How can a binder grip a surface where greasy valines and leucines lie beside charged side chains and backbone groups that need polar partners? That is the problem posed by this site on the UPF0235 protein H0T92_17755 from Pyrinomonadaceae, and the binder here is a nanobody. None of these designs has been made or tested; structures and binding effects alike are computed.

Target sequence: MIACEERDGAIYFAVRVVPRAAQSVVIGEHDSVLRVKLAAPPVEGAANKELIRLLADVFGVPSRAVEITGGHTSKLKRVRVRGASRAALQNLAAVG

Starting nanobody: QVQLQESGGGLVQAGGSLRLSCAASGRTFIIFNIGWFRQAPGKEREFVATIRWNGGSTYYTDSVKGRFTISRDNAKNTVYLQMNSLKPDDTAVYYCAALRVGIRDYSDPENYAYWGQGTQVTVSS

Numbering runs sequentially along each chain, with no antibody scheme. The target's site includes a loop and strand (Gln23 to Val26), a helical stretch (Glu50 to Phe59) followed by Gly60, and another helical stretch (Asn91 to Val95). Each variant mutates the binder and is compared with the baseline, the best design so far.

## Variant 1: position 101

Q: Is mutating Val101 to Trp, in CDR3, predicted to weaken or strengthen binding?

A: Weaken it. Val101 pairs its backbone with the target's Val26 and rests its side chain against Val26 and Val58. With Trp, no reliable binding pose emerges. The large indole probably cannot fit while that backbone hydrogen bond holds.

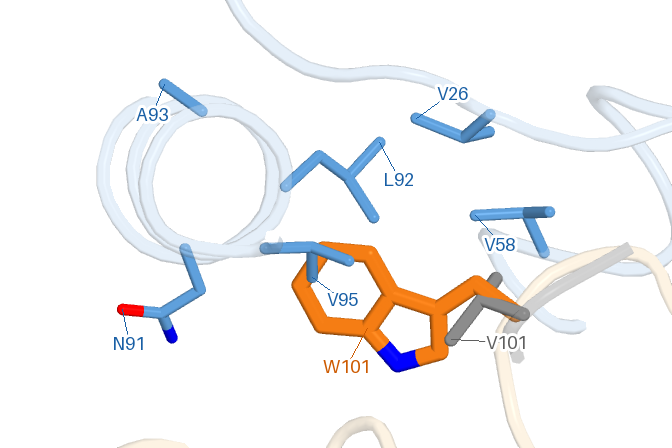
Val101 to Trp near the target's Val26, Val58 and Val95, with the old side chain gray, the new one orange and target residues blue. The close-ups each come from a single predicted structure, whose polar contacts are dashed; the text counts only contacts that most of the models share.

## Variant 2: positions 52, 103 and 104

Q: If you tried Arg52 to Gly, Ile103 to Thr and Arg104 to Phe together, what would you anticipate?

A: A predicted decline. In CDR2, Arg52 forms a salt bridge with the target's Asp57 and hydrogen-bonds to its backbone. In CDR3, Ile103 lies against the target's Gln23, and Arg104 against Arg53 despite their like charges. The variant has no dependable pose. Losing the salt bridge may matter, but no single mutation can be blamed.

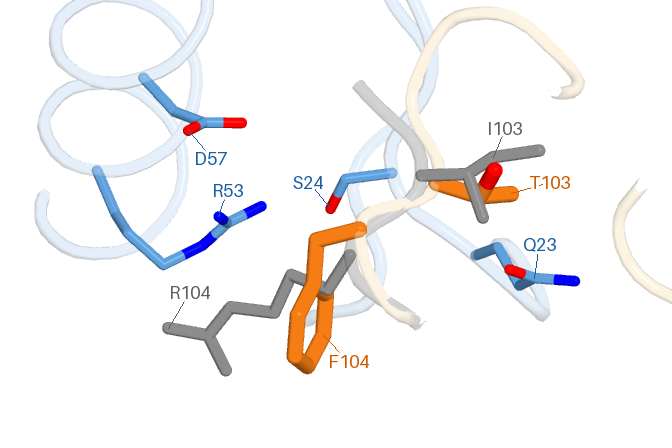
Ile103 to Thr and Arg104 to Phe, overlaid on the baseline pose near the target's Gln23, Arg53 and Asp57.

## Variant 3: position 52

Q: Give a verdict on Arg52 to Asn alone: tighter, looser or the same predicted binding?

A: Looser, with the binder's placement now uncertain. Asn can donate hydrogen bonds, but it is short and neutral, so it probably cannot replace arginine's long, charged reach to the target's Asp57.

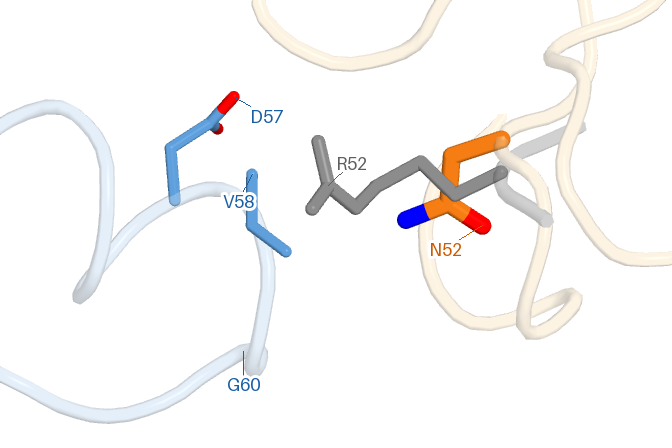
Arg52 to Asn beside the target's Asp57, Val58 and Gly60.

## Variant 4: position 30

Q: Is the Ile30 to Ser variant, in CDR1, predicted to strengthen or weaken binding?

A: Predicted to strengthen it greatly, and it becomes the baseline. Ile30 only grazes the target's Asn91, and Ser30 makes no lasting contact. The changes lie elsewhere: the binder's Thr28 now meets Asn91, while its Trp53 gains the target's Phe59 and Gly60, giving up Ala88, Leu92 and a hydrogen bond to the Val58 backbone. A smaller, polar residue may let the loops settle differently.

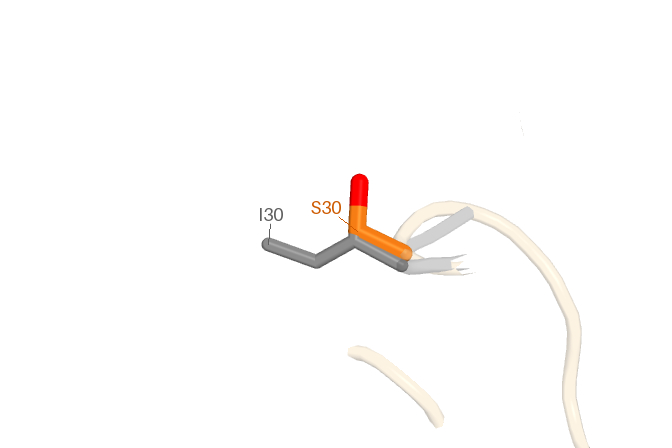
Ile30 to Ser, with the old binder overlaid on the new pose and no target residue close enough to draw.

## Variant 5: position 28

Q: Judge Thr28 to Ser, in CDR1: does predicted binding drop?

A: Yes, steeply. Thr28 sits against the target's Asn91, whereas the Ser variant finds no convincing pose. Ser keeps the hydroxyl but lacks the methyl group, which suggests that the methyl supplies useful packing or steadies the loop.

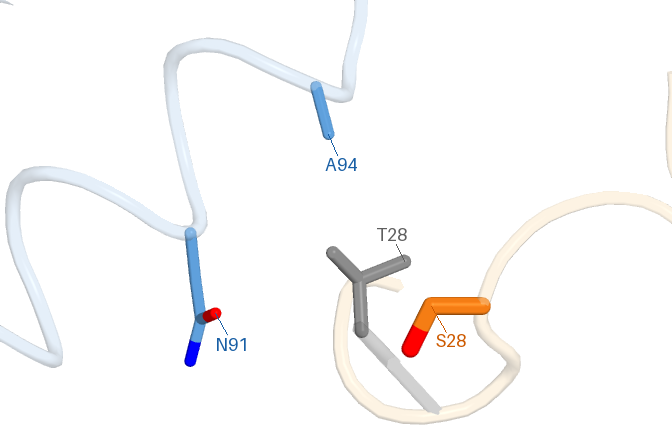
Thr28 to Ser near the target's Asn91 and Ala94.

## Variant 6: position 101

Q: True or false: with Ser30 in place, Val101 to Trp would cost the binder some predicted binding.

A: True, and the loss is large. Val101 now touches the target's Val95 as well as Val26 and Val58, still with its backbone bond to Val26. Trp again leaves the pose unresolved, consistent with a hydrophobic recess too small for it.

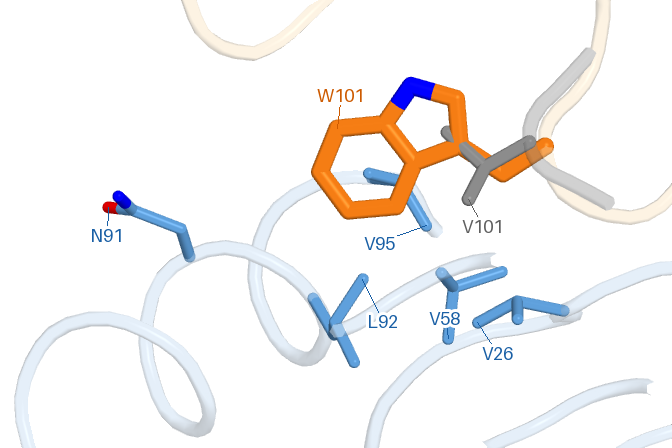
Val101 to Trp, overlaid on the baseline pose among the target's Val26, Val58 and Val95.

## Variant 7: position 27

Q: Does Arg27 to Thr, in CDR1, weaken or strengthen modelled binding?

A: It weakens it sharply. Arg27 merely brushes the target's Asn91 and Ala94, yet the Thr variant cannot be placed with confidence. Such light contacts do not explain so large an effect.

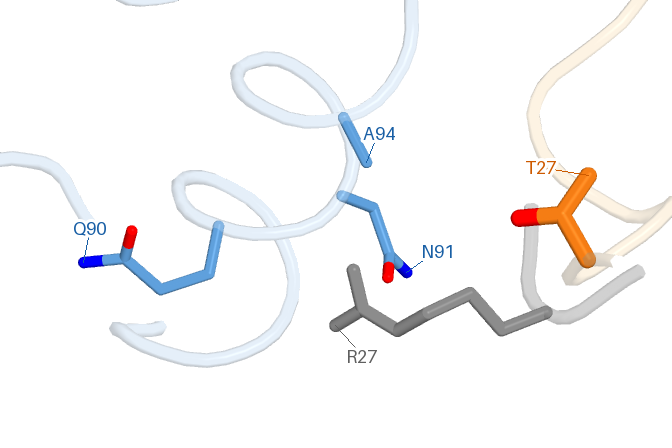
Arg27 to Thr, overlaid on the baseline pose near the target's Gln90, Asn91 and Ala94.

## Variant 8: positions 102, 103 and 105

Q: What would you anticipate from combining Gly102 to Trp, Ile103 to Asn and Asp105 to His in CDR3?

A: A severe predicted decline. Gly102 lies close to the target's Ser24, Arg53, Leu54, Asp57 and Val58; Ile103 rests on Gln23 and Val25; Asp105 skims Gln23. No trustworthy pose remains. Trp could crowd the narrow space around the glycine, though the three effects cannot be separated.

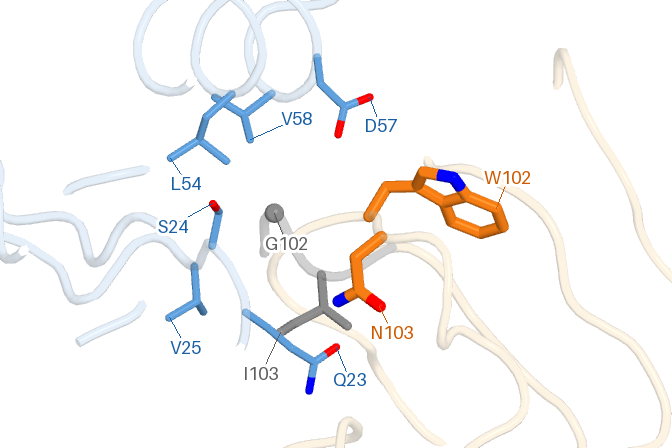
Gly102 to Trp and Ile103 to Asn, overlaid on the baseline pose near the target's Gln23, Val25, Leu54 and Val58.

## Variant 9: position 111

Q: Give a verdict on Asn111 to Ser, in CDR3: tighter, looser or the same?

A: Much looser, by prediction. Asn111 hydrogen-bonds to the target's Gln23, and with Ser the binding arrangement becomes doubtful. Although also polar, Ser may be too short to make that bond.

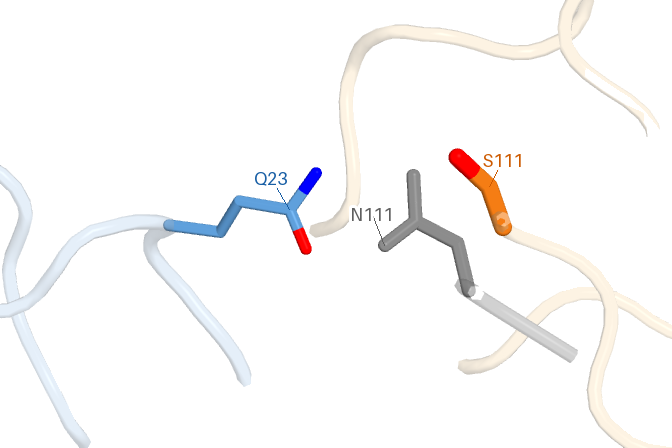
Asn111 to Ser beside the target's Gln23.

## Variant 10: position 27

Q: Is the Arg27 to Gly variant predicted to strengthen or weaken binding?

A: Predicted to weaken it greatly. Removing the side chain that skims the target's Asn91 and Ala94 leaves no clear pose. Since Thr and Gly both fare poorly, arginine's length or charge may matter in a way its contacts do not reveal.

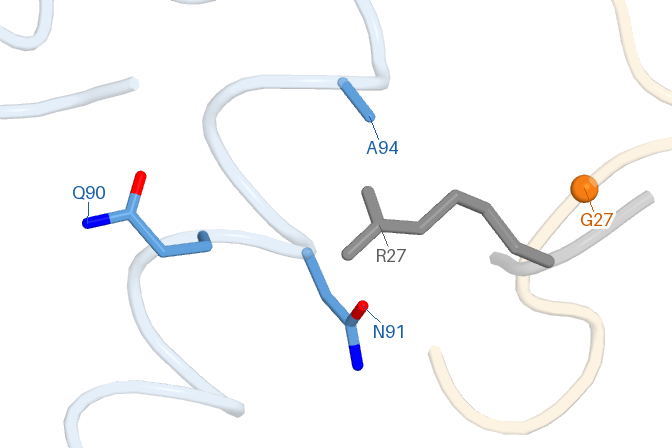
Arg27 to Gly, overlaid on the baseline pose near the target's Gln90, Asn91 and Ala94.

## Variant 11: positions 27, 54 and 102

Q: Judge Arg27 to Thr, Asn54 to Lys and Gly102 to Ala together: does predicted binding drop?

A: Yes, heavily, and the pose is again unreliable. All three original residues touch the target only lightly, with Asn54, in CDR2, near its Gly60. Arg27 to Thr causes a large predicted loss alone, so this result says little about the other two mutations.

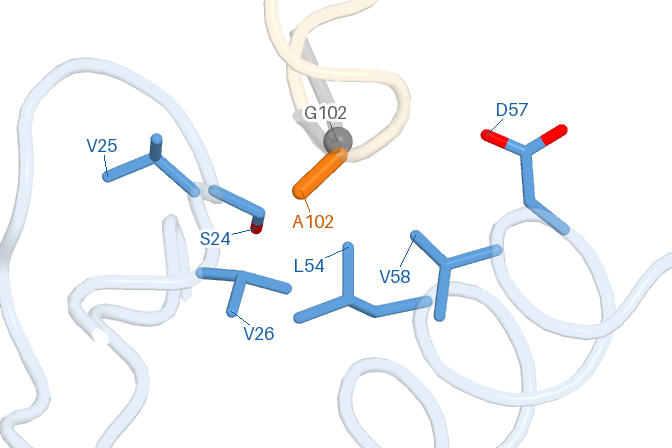
Gly102 to Ala, overlaid on the baseline pose near the target's Ser24, Leu54, Asp57 and Val58.

## Variant 12: position 52

Q: True or false: Arg52 to Lys would cost the binder some predicted binding.

A: True, a great deal, although Lys keeps the salt bridge to the target's Asp57. The binder's Trp53 leaves Phe59 and Gly60 for its original contacts with Ala88, Leu92 and the Val58 backbone, and its Thr28 loses Asn91. Charge alone seems insufficient; arginine's flat guanidinium group may help hold the favored arrangement.

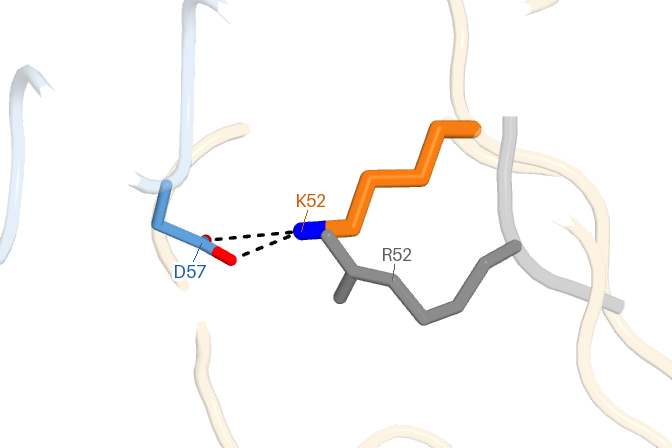
Arg52 to Lys beside the target's Asp57.

## Variant 13: position 32

Q: Does Phe32 to Arg, in CDR1, weaken or strengthen modelled binding?

A: It strengthens it, and Arg32 joins Ser30 in the baseline. Both side chains only graze the target's Val95. However, the binder's Arg27 and Thr28 now settle against Ala94, with Thr28 leaving Asn91. The benefit is probably indirect, through a shift of CDR1 along this helix.

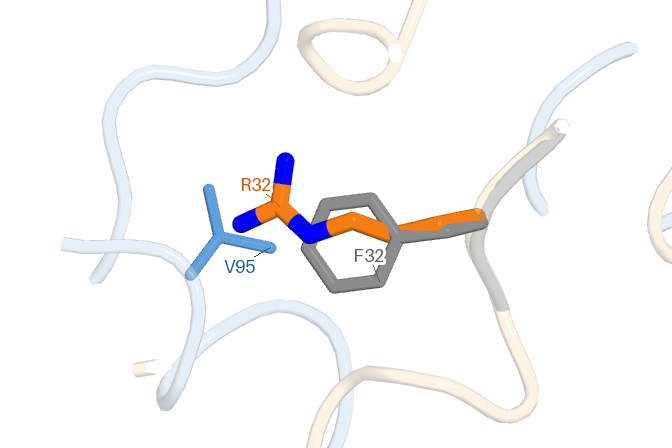
Phe32 to Arg near the target's Val95.

## Variant 14: positions 32, 101 and 113

Q: If you tried Arg32 to Tyr, Val101 to Leu and Ala113 to Asp, what would you anticipate?

A: A large predicted decline, with no credible pose. Arg32 skims the target's Val95, Val101 nestles among Val26, Val58 and Val95, and Ala113, in CDR3, has no stable contact. Leu may overfill valine's space, as Trp seems to, but the other mutations could also be responsible.

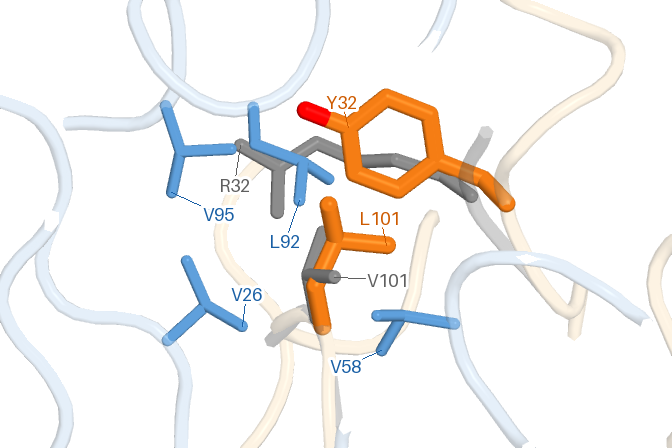
Val101 to Leu and Arg32 to Tyr near the target's Val26, Val58, Leu92 and Val95.

## Variant 15: positions 34, 56 and 108

Q: Give a verdict on Ile34 to Met, Gly56 to Ser and Asp108 to Thr together: tighter, looser or the same?

A: Predicted tighter, so all three enter the baseline. These positions, in CDR1, CDR2 and CDR3 respectively, make no persistent target contact before or after. Yet the binder's Arg52 and Trp53 each gain a hydrogen bond to the backbone of the target's Asp57. The mutations may adjust loop shape, though none can be credited individually.

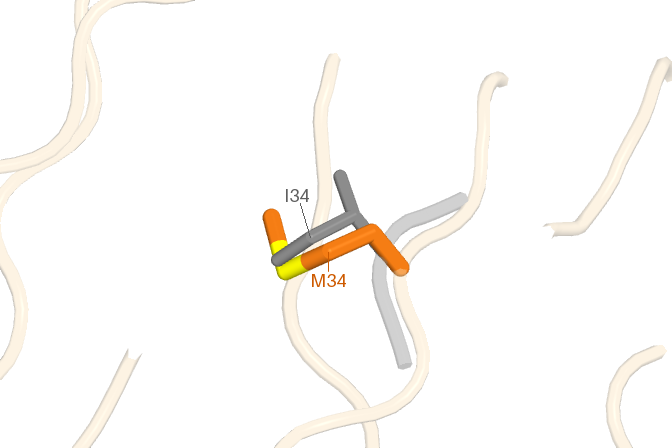
Ile34 to Met, with no target residue close enough to draw.

## Variant 16: position 103

Q: Is the Ile103 to Ser variant predicted to strengthen or weaken binding?

A: Predicted to weaken it. Ile103 lies across the target's Gln23 and Val25, and Ser trades that packing for a hydrogen bond to Gln23. The bond probably competes with water and does not repay the lost nonpolar contact.

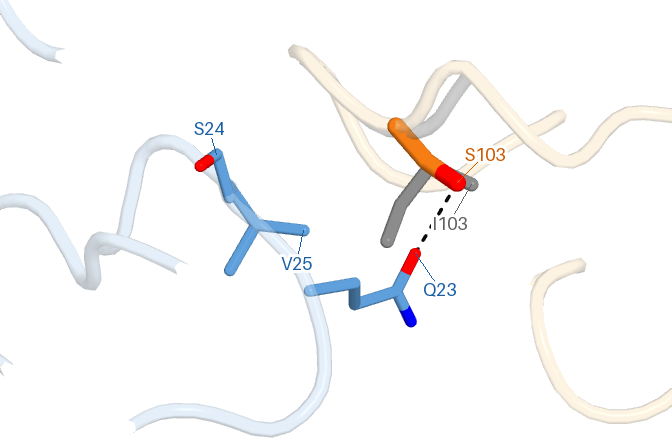
Ile103 to Ser near the target's Gln23, Ser24 and Val25.

## What this target wants

The best design is variant 15, carrying Ser30, Arg32, Met34, Ser56 and Thr108. It has a confidently modelled interface and far better predicted binding than the starting nanobody.

Final sequence: QVQLQESGGGLVQAGGSLRLSCAASGRTFSIRNMGWFRQAPGKEREFVATIRWNGSSTYYTDSVKGRFTISRDNAKNTVYLQMNSLKPDDTAVYYCAALRVGIRDYSTPENYAYWGQGTQVTVSS

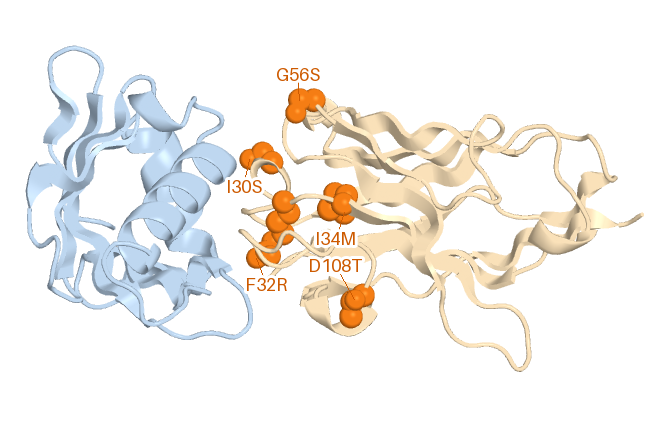
The final complex, with the target pale blue, the binder pale orange and side chains that differ from the start as orange spheres.

In CDR3, the predictions favor a compact Val101, backbone-bonded to the target's Val26 and tucked against Val26, Val58 and Val95. They also favor a hydrophobic Ile103 over Gln23 and Val25, and the Asn111 amide bonded to Gln23. The binder's Arg104 remains against the target's Arg53, but is never mutated alone, so its value is unknown.

In CDR2, they favor arginine specifically at position 52, paired with the target's Asp57, while Trp53 bonds to the Asp57 backbone and covers Val58, Phe59 and Gly60. In CDR1, Thr28 meets the target's Ala94 and Val95, and Ile31 meets Asn91 and Leu92, with polar residues preferred at binder positions 30 and 32.

The predictions argue against Trp at binder position 101, shortening Arg27, replacing Arg52 even with Lys, and putting Ser at 28, 103 or 111. Every predicted gain here comes from keeping the main contact residues and mutating positions that touch the target lightly or not at all.